# Mutating a nanobody against Cas2

The target was an archaeal CRISPR-associated endonuclease Cas2, from a family that helps add new spacers to CRISPR arrays.

Target sequence: MLVYLYDLKSSVKDYNRLKRNFYYHLNKNGYNQYFWKTKSVLVAPDEMERALDGFFKDFNKFVVAYKIHTDSIEEME

Starting nanobody: QVQLVESVGGLVQPGDSLRLSCAASGPTSNIDFTAWFRQVPGKEREFVSHINSDGSTNYADSVEGRFTISRDSAKRTVYLQMNTLAPEDTAAYYCAAHIVDRSGRRITSTSFSWGQGTLVTVSS

Predicted starting complex, target first:
Amino acid sequence: MLVYLYDLKSSVKDYNRLKRNFYYHLNKNGYNQYFWKTKSVLVAPDEMERALDGFFKDFNKFVVAYKIHTDSIEEME
Amino acid sequence: QVQLVESVGGLVQPGDSLRLSCAASGPTSNIDFTAWFRQVPGKEREFVSHINSDGSTNYADSVEGRFTISRDSAKRTVYLQMNTLAPEDTAAYYCAAHIVDRSGRRITSTSFSWGQGTLVTVSS
């Protein structure tokens, strides 16, 4: 499974417009179903890797993203 | 583990309708959402629609207004009603489910389940 960790670059021009556009496309691609605990974390099956990689690459001037290959993730108590 | 079985797809004409079903078996009470994806050979899986446990839905722009996702909880089945089919809708259609554990604190590779896929062909 995959964990995507990302941050939006808040210092860019037109930040609010770019943020709305990013979440609009994230939602229309159905990736919002992979949010886990917060909007900064997506947890997805391996079958989604190419699609999610392409999505973050399209936004790489506005979004910093990290991809983790793992077998599990657990929220600390 | 949750297992998902899609209905048989089909060969249809442009403008036709088709309904797909996704029947779930196993520990289905922990399903967080169920989704439909589609895949054309040589391309990545494309989101079509999802339905959350609370009944809220979302659609890809390419299908919105033509496709409807619904759930029959008594039958443990999710449906995709596909209206006004066009040749660009030709794909293998997959249902997918996200399963939460009882704690809600852990996700593993077994938290995701996919059906085997079913072919829908819309003649050109």

The site spanned helical target residues such as K28, Q33, Y34 and M48, strand residues M1, V43 and A44, and the C-terminal stretch around I73 to E77. The nanobody met it with its three variable loops (CDRs) and part of its framework. Numbering is sequential along each chain, with no antibody scheme applied.

All structures and binding changes were computed, and none was tested at the bench. Each mutant was built on the best design so far, called the template, and compared with it. All mutations are in the nanobody.

## F33Y/F112Y

F33Y/F112Y left predicted affinity about the same. In CDR3, Y112 hydrogen-bonded to target Y34 and packed against E47 and M48, but gave up the phenylalanine's contacts with M1, V43 and A44. In CDR1, Y33 kept target Q33 but lost Y34. These exchanges may have cancelled out.

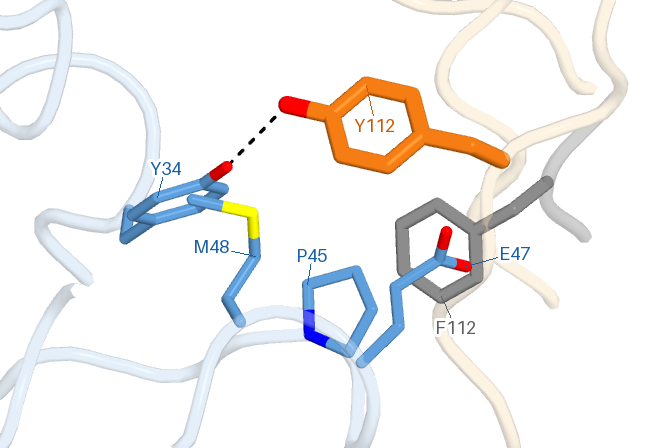
F112Y beside target Y34, P45, E47 and M48, with the old side chain gray, the new one orange and the target blue. Dashes in these pictures mark polar contacts in a single prediction; the text goes by what most predictions agree on, which may be fewer bonds.

## F33A

F33A was predicted to improve binding and became the template. The phenylalanine had packed against target Q33 and Y34, whereas alanine only grazed Q33. That glutamine switched its hydrogen bond from the nanobody's H50 to H98, suggesting that removing the ring let neighboring residues settle more favorably.

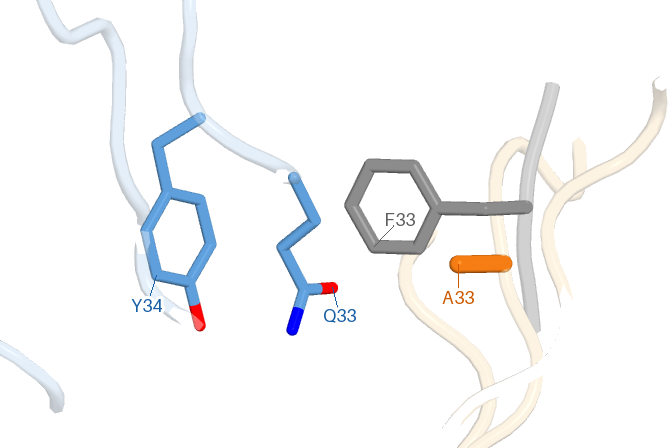
F33A with target Q33 and Y34.

## A33V/H50F/R105T

A33V/H50F/R105T was predicted to be tolerated, without displacing the template. V33 packed on target Q33, and F50 in CDR2 extended its contacts from G30 to N32 and Q33, while H98 lost its hydrogen bond. In CDR3, T105 gave up the salt bridge to target E75 but kept the backbone pairing, which may matter more than the charge.

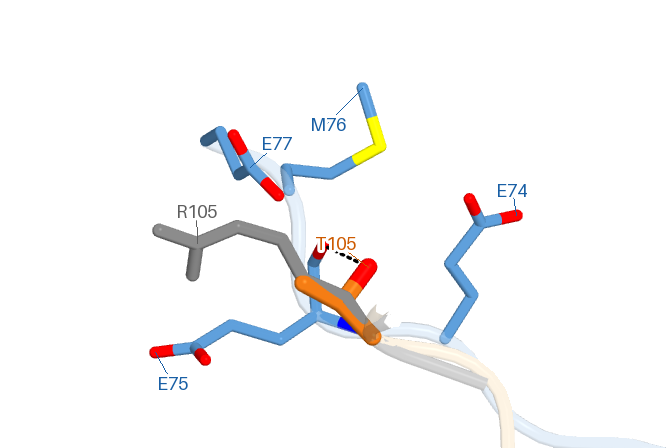
R105T alongside target E74 to E77.

## H98G/T110F

H98G/T110F caused a large predicted loss, and the complex could not be modelled reliably. In CDR3, H98 had hydrogen-bonded to target Q33 and packed on Y34 and P45, while T110 also lay against P45. Losing the histidine side chain, crowding position 110, or both could have been responsible.

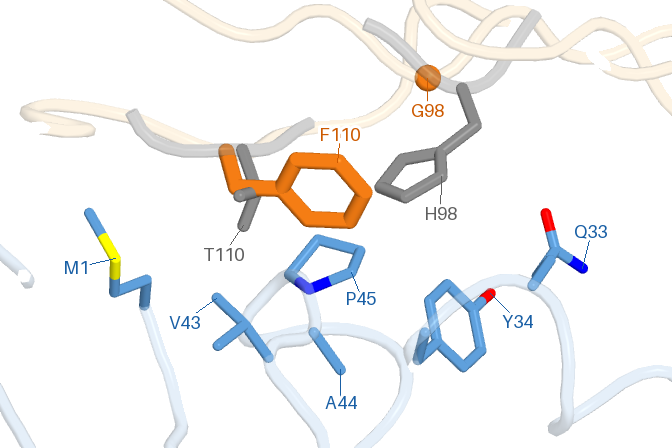
T110F and H98G near target Q33, Y34 and P45.

## R102V/S109R

R102V/S109R made little difference to predicted binding. Both CDR3 positions were peripheral: 102 had no stable contact before or after, and 109 only brushed target M1. H98 again lost its hydrogen bond without evident cost.

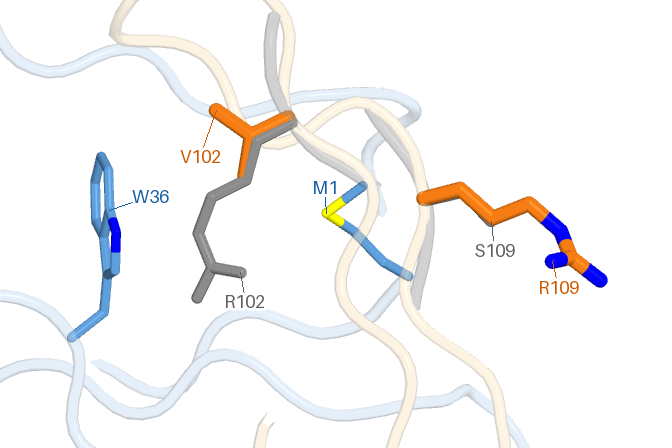
S109R and R102V with target M1 and W36.

## A33N/R106K/I107L

A33N/R106K/I107L was neutral for predicted affinity. N33 made no lasting contact, and in CDR3, K106 still packed on target E74 but without the salt bridge. L107 lost its packing on M1 and I73, yet kept W36, V43 and the backbone bond to I73, apparently enough to hold the loop in place.

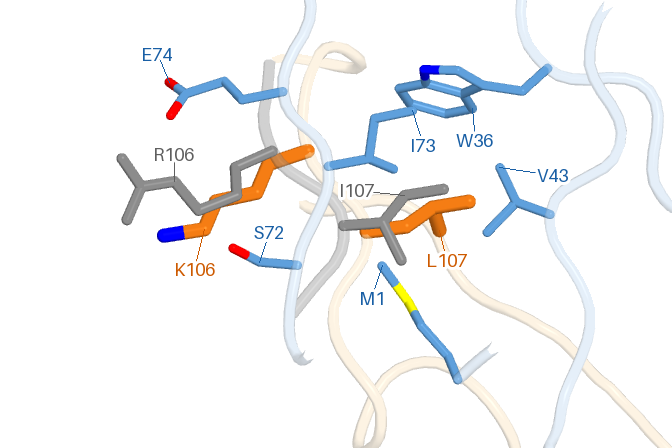
I107L and R106K among target M1, W36, V43 and S72 to E74.

## I107L/T110V

Predicted affinity decreased with I107L/T110V. L107 retained all of isoleucine's partners, and V110 added target M1, V43 and A44 to its contact with P45. H98 lost its hydrogen bond, but it had done so in neutral mutants too, so the contacts did not explain the loss. Since leucine had been tolerated in other company, suspicion fell tentatively on removing the threonine hydroxyl.

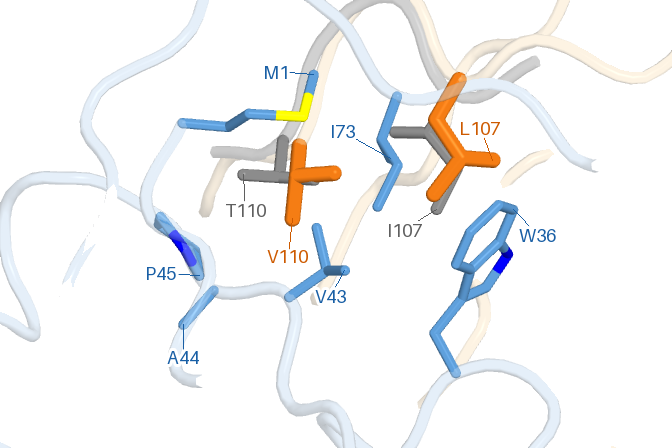
I107L and T110V against target M1, W36, V43, A44, P45 and I73.

## R102L/R106H/F112I

R102L/R106H/F112I was predicted to impair binding severely. L102 gained a contact with target W36, but H106 traded the E74 salt bridge for a hydrogen bond, and I112 no longer reached Y34. The neighboring W114 also stopped packing on target E47. Loss of the aromatic ring was a plausible cause, though not an isolated one.

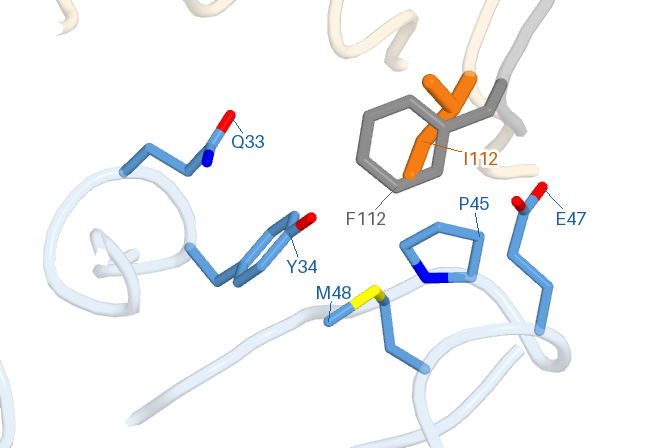
F112I with target Q33, Y34, P45, E47 and M48.

## N58T/F112Y

N58T/F112Y brought a predicted gain and was carried forward. In CDR2, T58 preserved the hydrogen bond to target N32. Y112 kept the phenylalanine's packing and added hydrogen bonds to Q33 and Y34, so tyrosine seemed to suit a patch offering both nonpolar surface and polar partners. Its earlier neutral result had come with a bulky Y33, although N58T may also have contributed here.

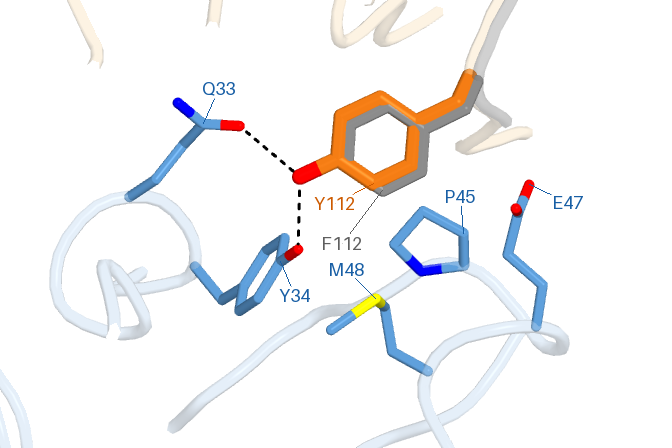
F112Y amid target Q33, Y34, P45, E47 and M48.

## I107P/T110A

I107P/T110A was predicted to be highly damaging and yielded no dependable binding geometry. I107 had paired its backbone with target I73 and packed on M1, W36 and V43. Proline lacks a backbone NH and could have disrupted that pairing, while alanine offered less to T110's partners, target M1, A44 and P45.

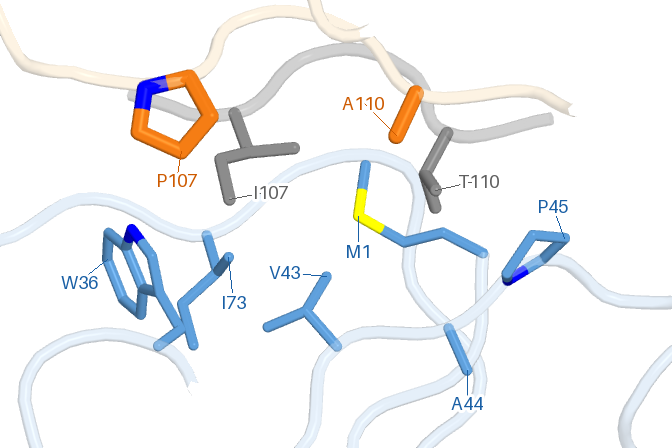
I107P and T110A overlaid on the template complex, near target M1, W36, P45 and I73.

## T58I/Y59N/R106G

Predicted affinity fell steeply with T58I/Y59N/R106G. I58 could not maintain the hydrogen bond to target N32, though N59 kept its backbone bond to K28. G106 lost the packing on S72 and E74 along with the salt bridge. Because lysine had been tolerated without that bridge, lost packing or added flexibility seemed likelier explanations at this position.

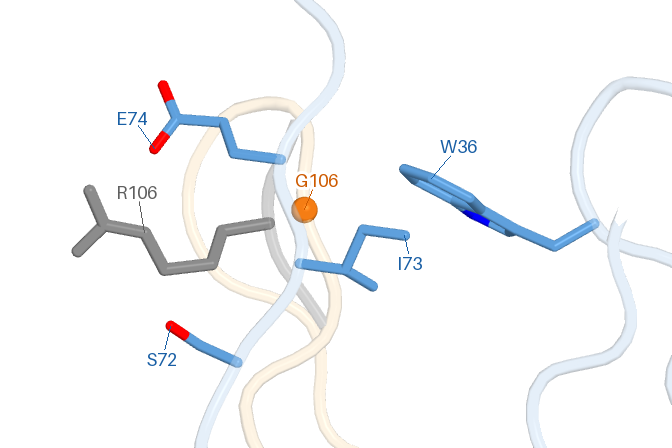
R106G beside target W36, S72, I73 and E74.

## T110Y

T110Y alone produced a large predicted loss, leaving the nanobody's placement uncertain. Threonine had fitted against target M1, A44 and P45, where there was probably too little room for a ring.

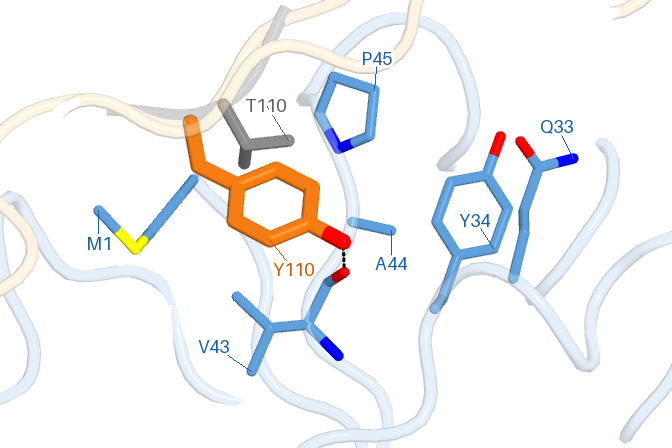
T110Y near target M1, V43, A44 and P45.

## T28I/V100I

T28I/V100I was predicted to impair binding. Neither position, in CDR1 and CDR3 respectively, touched the target consistently before or after. The H98 hydrogen bond to target Q33 disappeared, but the contacts offered no clear explanation.

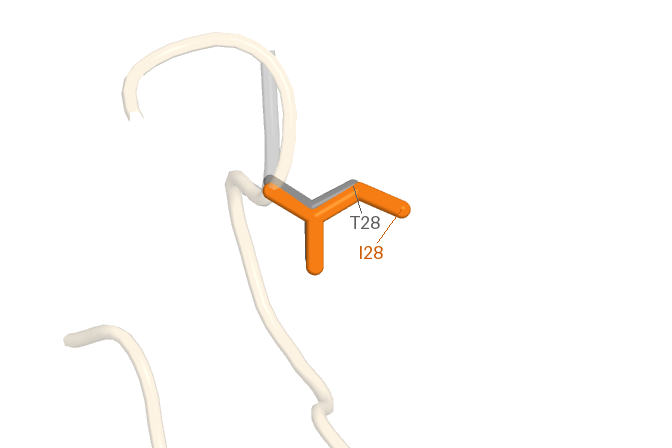
T28I, with no target residue close enough to show.

## R105K/I107Y/Y112T

R105K/I107Y/Y112T sharply reduced predicted affinity, and no trustworthy complex emerged. The mutations altered R105 against target E75 and E77, enlarged the residue facing W36 and V43, and removed the ring against Y34. The last two looked more disruptive than the charge-preserving lysine, but their effects could not be separated.

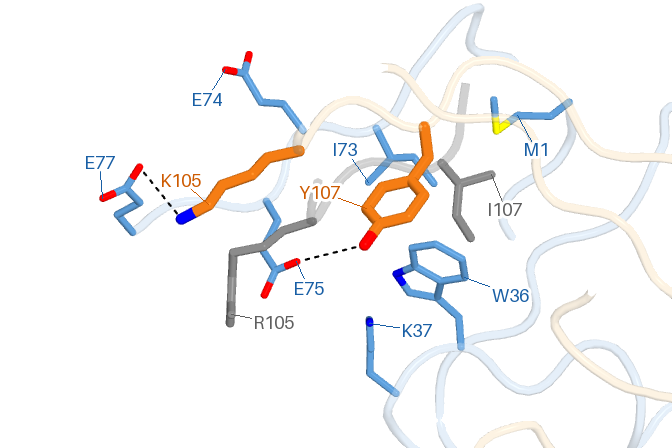
I107Y and R105K near target W36, K37, I73, E75 and E77.

## A33D

A33D was predicted to be very damaging, with no well-defined bound arrangement. Alanine had made only glancing contact with target Q33. The similarly sized asparagine had been tolerated in combination, which suggested a penalty for placing negative charge at this interface position.

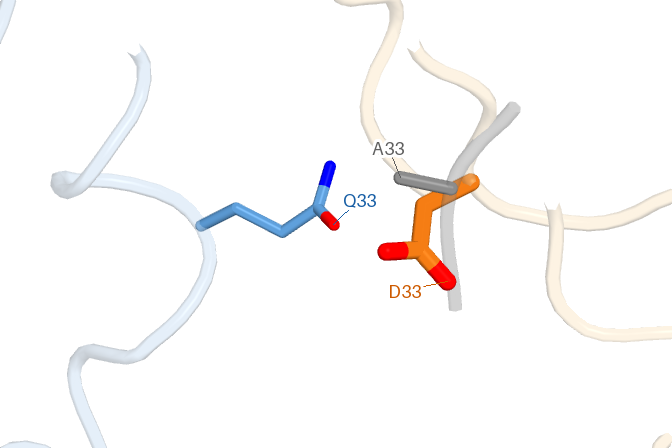
A33D overlaid on the template complex, beside target Q33.

## T110R

T110R greatly decreased predicted affinity. Arginine gained a hydrogen bond to the backbone of target V43, but other CDR3 contacts suffered: H98 left P45, I107 left V43, and R105 lost its salt bridge to E75. The long side chain apparently wedged its neighbors away.

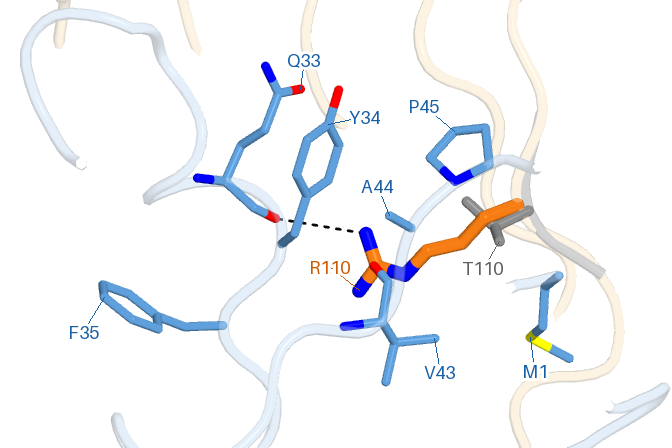
T110R near target M1, Y34, V43, A44 and P45.

## N52L/Y59H/S111W

N52L/Y59H/S111W was predicted to be advantageous and became the template. In CDR2, L52 packed on target Q33, which asparagine had only skimmed, and H59 kept the backbone bond to K28. H50 replaced T58 as the hydrogen-bond partner of target N32. In CDR3, W111 scarcely touched P45, like the serine before it. Better packing around Q33 may have helped, but no mutation was tested alone.

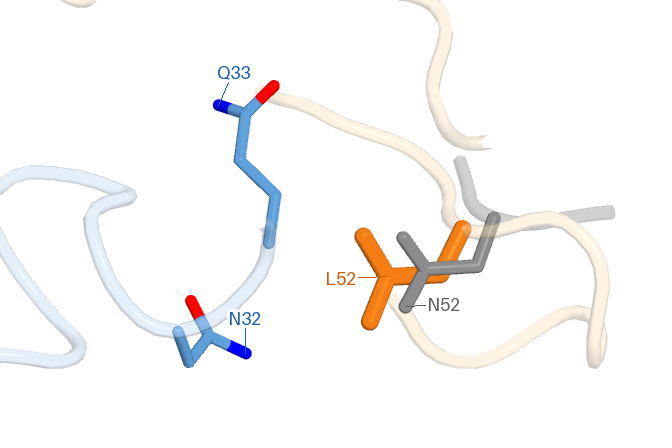
N52L beside target N32 and Q33.

## What the predictions favor

The best design carried F33A/N52L/N58T/Y59H/S111W/F112Y. It had a confidently modelled interface and much higher predicted affinity than the starting nanobody.

Final sequence: QVQLVESVGGLVQPGDSLRLSCAASGPTSNIDATAWFRQVPGKEREFVSHILSDGSTTHADSVEGRFTISRDSAKRTVYLQMNTLAPEDTAAYYCAAHIVDRSGRRITSTWYSWGQGTLVTVSS

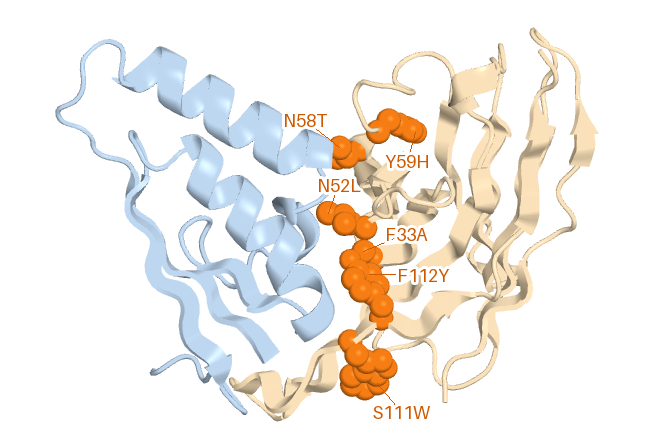
The final complex, with the target pale blue, the nanobody pale orange and mutated side chains as orange spheres.

The predictions favor a CDR3 that pairs its backbone with target I73 and E75 and places a branched aliphatic residue, preferably isoleucine, at 107 against M1, W36 and V43. Arginines at 105 and 106 complement the target's acidic tail, although neither salt bridge appeared essential. Position 110 is best left as threonine, and 112 suits an aromatic residue, with tyrosine able to bond to target Q33 and Y34.

Around target Q33, the favored arrangement is a small, uncharged residue at 33, flanked by H50, L52 and H98. The framework supplies further contacts, never mutated here: F47 against target K28 to G30, D61 and E64 paired with K28, and W114 against E47.

The clearest things to avoid are aspartate at 33 and bulky residues at 110. Proline or tyrosine at 107, glycine at 98 or 106, and nonaromatic residues at 112 also accompanied large predicted losses, but only in combination with other mutations.